Side-chain edits in a minibinder against a DUF86 domain-containing protein

The target was a DUF86 domain-containing protein from Bacteroidales.

Target sequence: MRSMSEMSILQRLEFLTMKARQAVDRTSHITSHHDFLCSPDNMDLFDATVLRVQVTGEMLKQIEDITQGQLLTPYYPQIPWRAIFGLRNVISHEYAMVDPEEFFRILKTDLPELLIVLDNIITDFRAGRFNNKFIQ

Starting binder sequence: YGGFTPEQTAILERVDRPLAEDIAEKAVLKAQLKELKKKGKTGTMFYFILYLIFAIDKAEIPYLKKYKKNLIKAFRAINAQ

All structures and outcomes described here were predicted by a model, and none was measured in an experiment.

1. The first trial put tryptophan in place of Pro18, which lay in the binder's first helix against the target's Arg26. Computed binding went up, and the variant became the working design. Trp18 also rested on Arg26, while the binder's Tyr67 gained contact with target His29 and its Ile56 lost contact with target Ala48. A broad indole ring probably covered the arginine better than proline could.

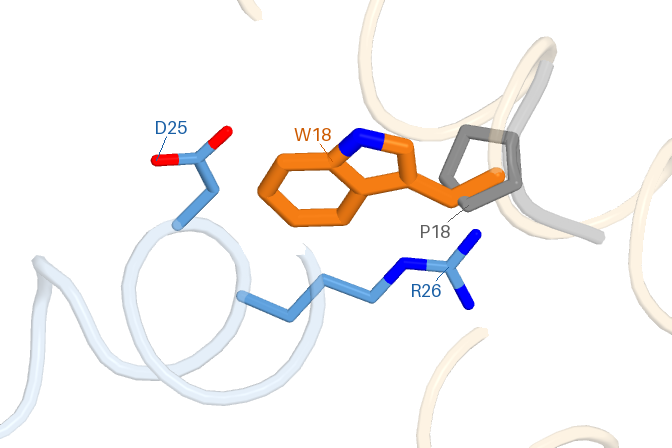
Tryptophan (orange) in place of the binder's Pro18 (gray), with target Asp25 and Arg26 in blue. Each close-up shows one of several predicted models, with close polar atoms joined by dashes; a bond that most other predictions lack is treated as absent in the text.

2. Phenylalanine was tried in place of Gln32, a first-helix residue that only grazed the target's Met1. The calculation strongly disfavored the edit, and it was dropped. No reliable bound arrangement emerged, and so slight an original contact did not explain so large a loss.

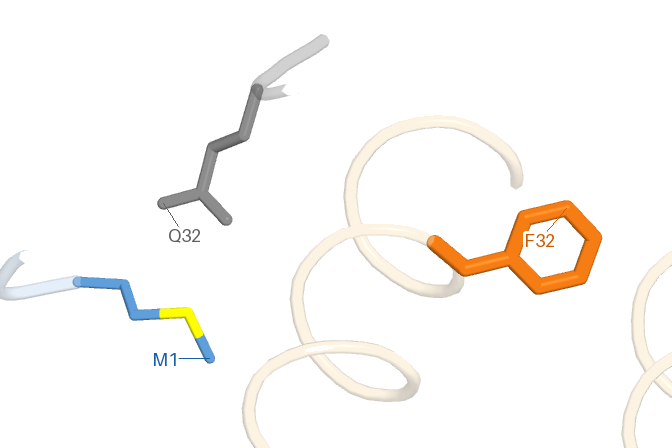
Phenylalanine in place of Gln32, overlaid on the working design's pose near target Met1.

3. In the binder's second helix, glutamine went in place of Ile49, which had rested against target Met4. Computed binding fell sharply, so isoleucine stayed. Gln49 traded Met4 for contact with target Glu58 and a hydrogen bond to target Gln62. The binder's Ile56 regained target Ala48, but its Leu52 lost target Gln54 and Val55. The new hydrogen bond apparently could not repay the lost nonpolar packing.

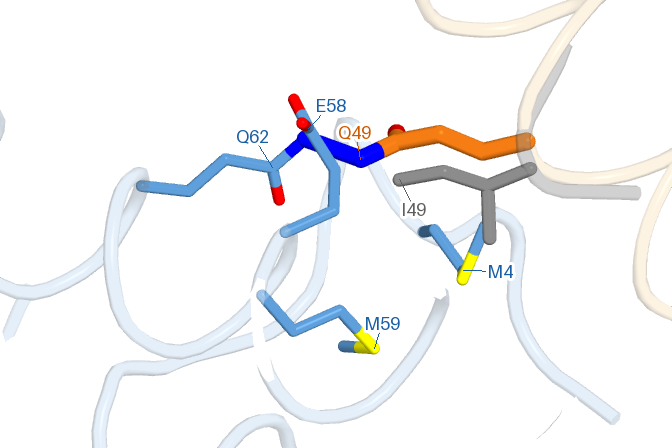
Glutamine in place of Ile49, with target Met4, Glu58, Met59 and Gln62.

4. This trial put glutamate in place of Asp22, which formed salt bridges from the first helix to the target's Arg26 and Arg52. The edit was predicted to weaken binding greatly and was set aside. The model could not place the variant with confidence. Since the charge was unchanged, the extra methylene group may have carried the carboxylate beyond the spot where it could meet both arginines.

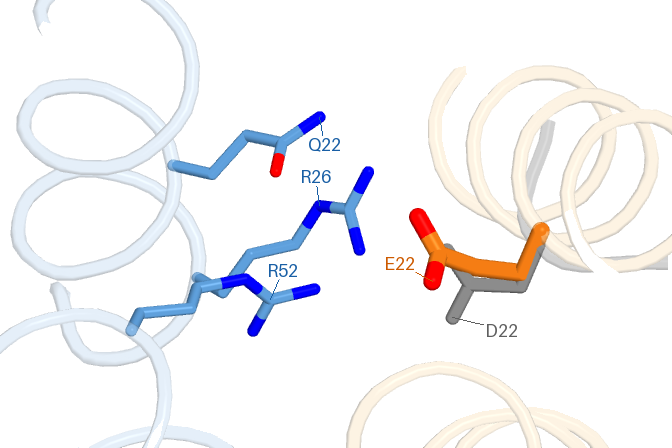
Glutamate in place of the binder's Asp22, with target Gln22, Arg26 and Arg52.

5. Histidine was introduced in place of Tyr63, a second-helix residue that hydrogen-bonded to target His29 and lay against target Asp41 and Leu45. Computed binding went down steeply, and tyrosine was retained. His63 kept only the Asp41 contact. Elsewhere, the binder's Leu52 lost target Gln54 and Val55, and its Ile56 lost target Arg52, although new contacts formed with target Met7, Lys19 and Arg26. Histidine was probably too short and polar to do both of tyrosine's jobs, reaching His29 and covering Leu45.

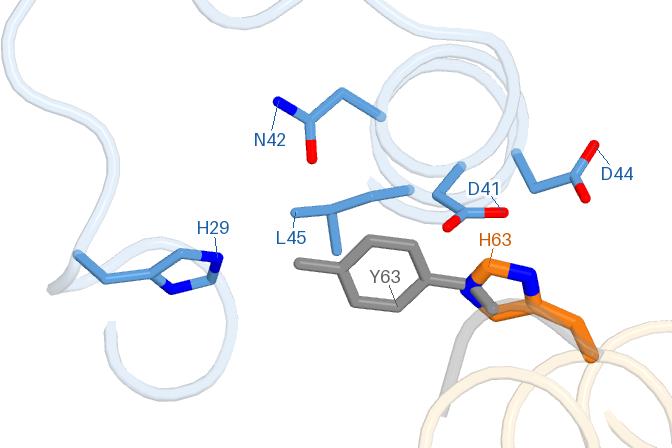
Histidine in place of Tyr63, with target His29, Asp41, Asn42, Asp44 and Leu45.

6. The next edit was histidine in place of Met45, which sat in the second helix and brushed the target's Glu58 and Gln62. It was heavily disfavored by the calculation and was not kept. The complex became too uncertain to interpret. A rigid, polar ring may have fitted poorly where a flexible chain had been, but methionine's faint contacts offered little explanation.

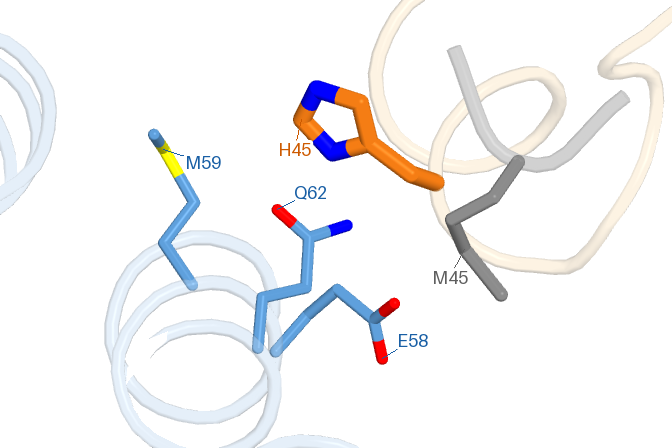
Histidine in place of Met45, with target Glu58, Met59 and Gln62.

7. Alanine went in place of Ile56, a second-helix residue nestled against the target's Leu51 and Arg52. Binding was predicted to weaken severely, and the working design was unchanged. No dependable binding geometry was found. Cutting the side chain back to a methyl group probably left a gap between the binder and this target helix.

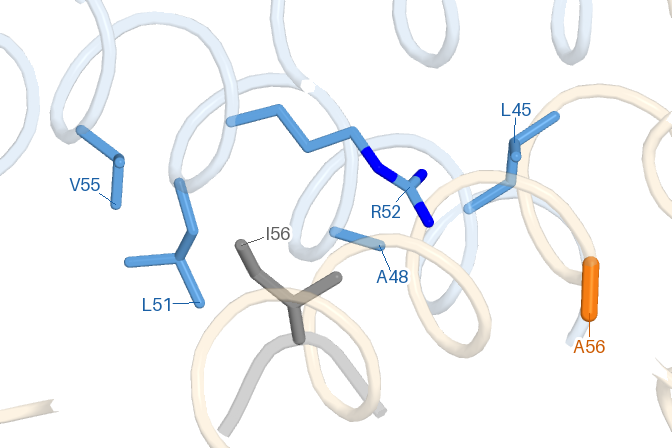
Alanine in place of Ile56, overlaid on the working design's pose, with target Leu45, Ala48, Leu51, Arg52 and Val55.

8. Aspartate was tried in place of Glu21, which made a salt bridge from the first helix to target Arg26. Computed binding stayed about level, and glutamate remained. The shorter Asp21 made no consistent contact with the target. This bridge seemed dispensable, perhaps because other acidic binder residues, including Asp22, also paired with Arg26.

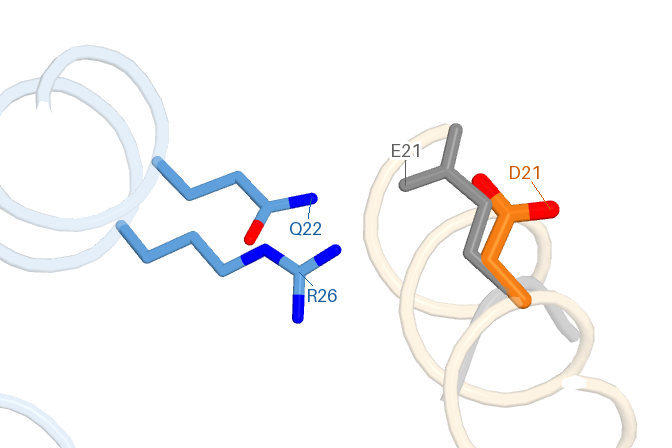
Aspartate in place of Glu21, with target Gln22 and Arg26.

9. This trial put valine in place of Leu50, a second-helix residue that leaned on target Met4. The calculation was essentially indifferent, so leucine stayed. Val50 hardly reached Met4, but the binder's Ile53 now met it. That neighboring nonpolar side chain may have made up for the shortened one.

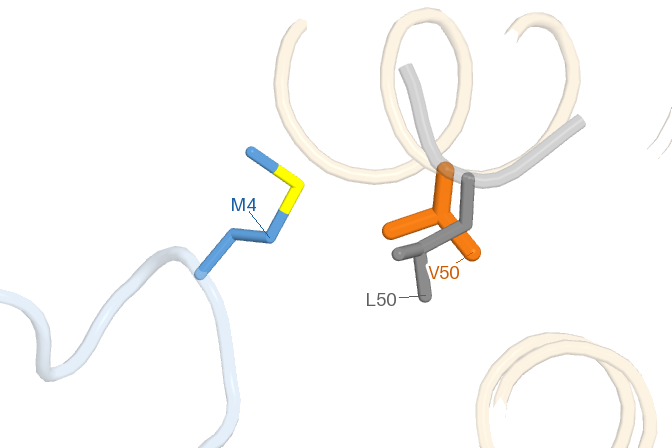
Valine in place of Leu50, beside target Met4.

10. Leucine went in place of Ala55, which lay in the second helix and just skimmed target Leu51. The edit was favored by the calculation and entered the working design. Leu55 still made only a glancing contact with Leu51, so the contacts did not account for the gain. Better packing within the binder was one possibility.

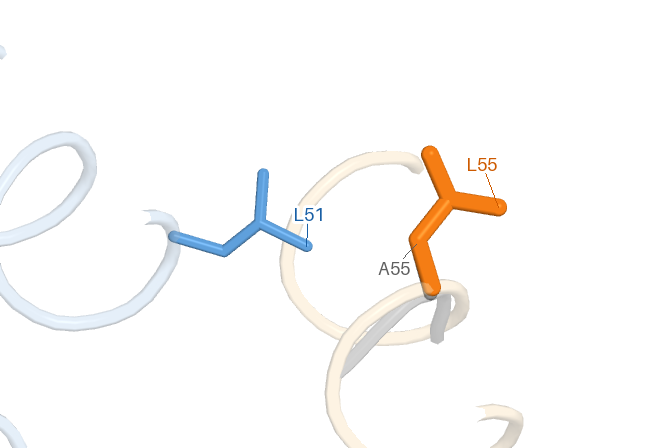
Leucine in place of the binder's Ala55, beside target Leu51.

11. With Leu55 now in the binder, histidine was again tried in place of Tyr63, which still hydrogen-bonded to target His29 and touched target Asp41 and Leu45. Computed binding dropped far below that of the working design, and the edit was discarded. This time the model gave no trustworthy complex. The same loss in two backgrounds supported the inference that tyrosine's reach and hydroxyl group suited this site.

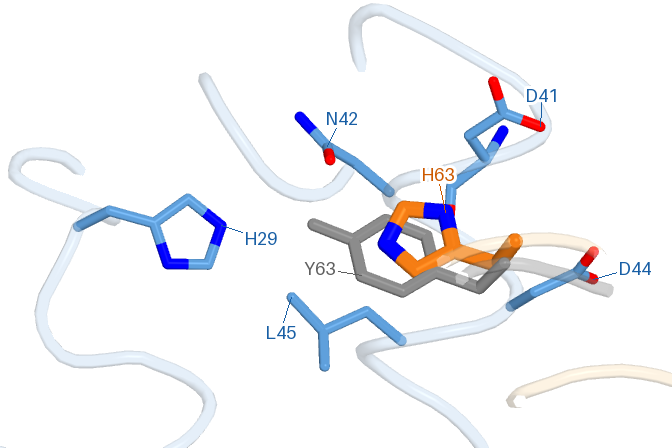
Histidine in place of Tyr63, shown among target His29, Asp41, Asn42, Asp44 and Leu45.

12. Aspartate was introduced in place of Ile56, the second-helix residue that met target Leu51 and Arg52. The calculation strongly disfavored it, and isoleucine was kept. The binder's placement became uncertain. Although an arginine was nearby, aspartate, like alanine, removed nonpolar bulk, and it probably added the cost of stripping water from a charged group.

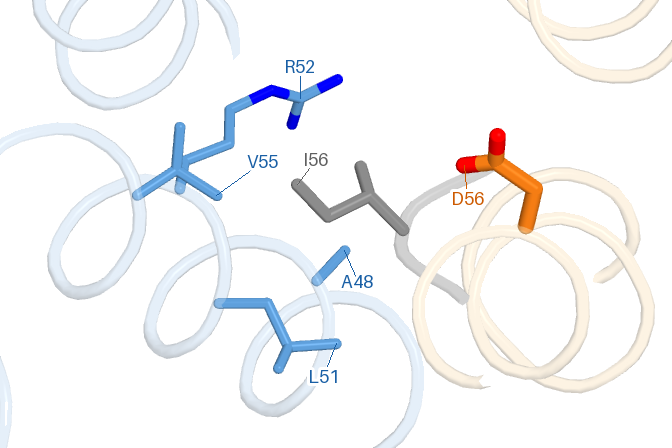
Aspartate in place of Ile56, overlaid on the working design's pose, with target Ala48, Leu51, Arg52 and Val55.

13. Serine went in place of Tyr67, a second-helix residue that lay against His29 in a target loop. The edit was predicted to weaken binding markedly and was dropped. No well-defined complex resulted. Serine offered a hydroxyl group without a ring, suggesting that tyrosine's aromatic surface or its length mattered beside His29.

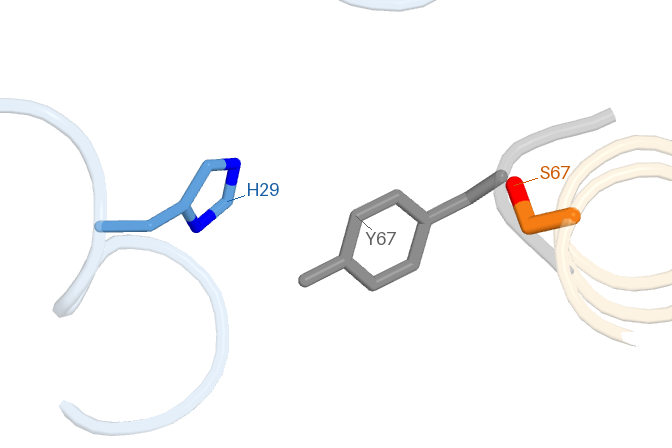
Serine in place of Tyr67, beside target His29.

14. This trial put tryptophan in place of the binder's Leu29, a first-helix residue with no lasting target contact. Computed binding went down by a wide margin, and the edit was not adopted. The model could not settle on a bound arrangement. With no steady contact to lose, the likelier cause was added bulk, which may have crowded the target or the binder's own helices.

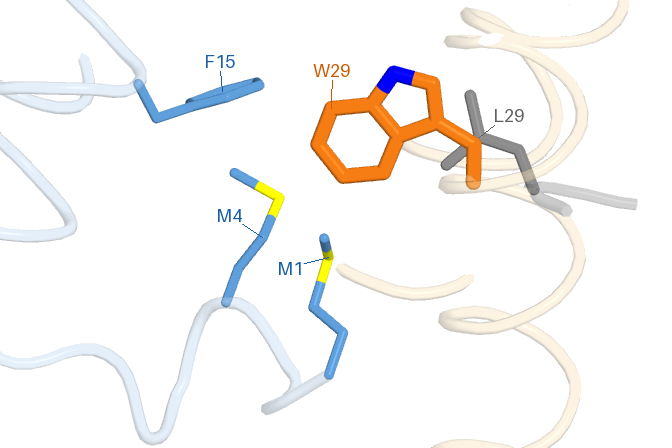
Tryptophan in place of the binder's Leu29, with target Met1, Met4 and Phe15.

15. Glutamate was tried in place of Phe46, which extended from the second helix onto the target's Ser3 and Met4. The edit was predicted to strengthen binding and was carried forward. Glu46 still touched Met4 and added hydrogen bonds to Ser3 and the Met4 backbone, while the binder's Phe48 gained contact with target Glu58. Met4 lay at the start of a target helix, where backbone NH groups commonly lack partners, so the carboxylate probably capped that helix as phenylalanine could not.

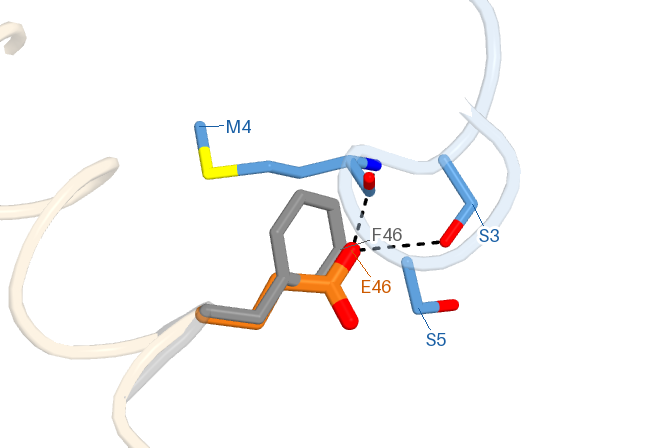
Glutamate in place of Phe46, with target Ser3, Met4 and Ser5.

16. Valine went in place of Leu29, which by now lightly touched target Met1 from the binder's first helix. Computed binding rose, and the edit joined the working design. Val29 touched Met1 just as lightly, but the binder's Glu46 gained contact with target Ser5 and a hydrogen bond to its backbone. Together with the tryptophan result, this suggested that a smaller side chain left room for the target's amino terminus to settle against the binder.

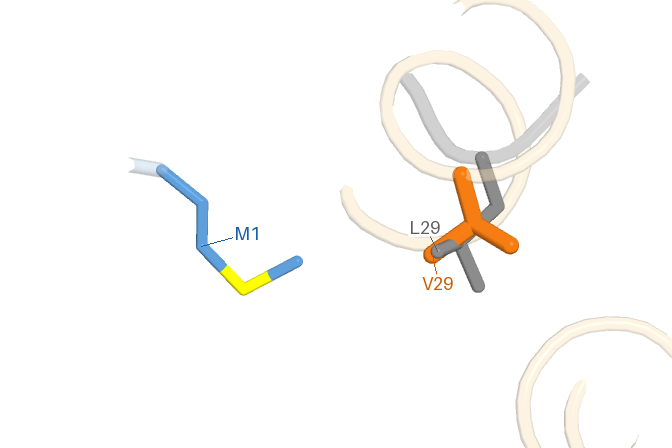
Valine in place of the binder's Leu29, near target Met1.

17. Glutamate was introduced in place of Trp18, the first-helix residue that now covered both Asp25 and Arg26 of the target. The calculation disfavored the edit, and tryptophan stayed. Glu18 touched Arg26 without forming a salt bridge and lost Asp25. Like proline, it offered less surface than tryptophan, and Asp25 may also have repelled its charge.

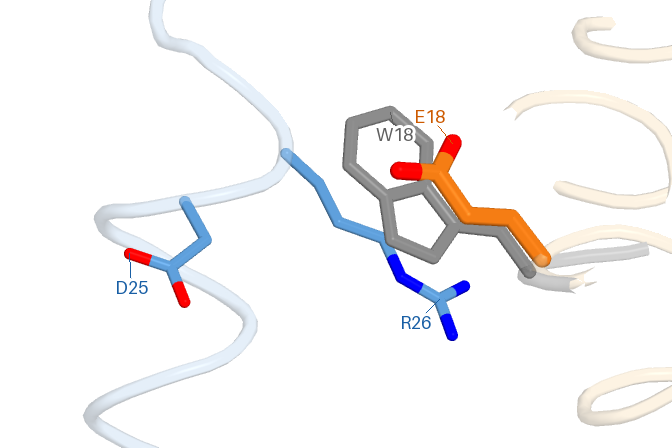
Glutamate in place of Trp18, with target Asp25 and Arg26.

The best design overall carried tryptophan in place of Pro18, valine in place of Leu29, glutamate in place of Phe46 and leucine in place of Ala55. The calculation favored it greatly over the starting design, and its interface was predicted with confidence.

Final binder sequence: YGGFTPEQTAILERVDRWLAEDIAEKAVVKAQLKELKKKGKTGTMEYFILYLIFLIDKAEIPYLKKYKKNLIKAFRAINAQ

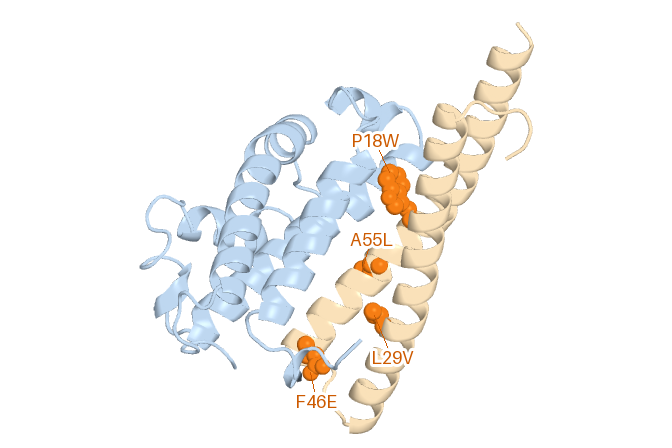
The final complex, with the target pale blue, the binder pale orange and the side chains that differ from the start shown as orange spheres.

Against this target, the predictions favored a nonpolar strip along the binder's second helix. Ile49, Leu50, Leu52, Ile53 and Ile56 covered a target surface that included Met4, Phe15, Leu51, Val55 and Met59. Binder positions 49 and 56 did best with bulky hydrophobic side chains, whereas position 50 tolerated valine. At one end of the strip, tyrosines were favored at binder positions 63 and 67, beside target His29. At the other, glutamate was favored at position 46, where it could hydrogen-bond to the start of a target helix.

On the binder's first helix, the predictions favored a broad aromatic ring at position 18, a short acidic side chain at position 22 to engage target Arg26 and Arg52, and a small nonpolar one at position 29. They also preferred Gln32, Met45 and Leu55 in the binder, for reasons the contacts left unclear. The changes to avoid, by the same predictions, were making position 49 polar, shrinking or charging position 56, replacing either tyrosine with a smaller residue, lengthening the acid at position 22, placing an acid at position 18, and introducing a ring at position 29, 32 or 45.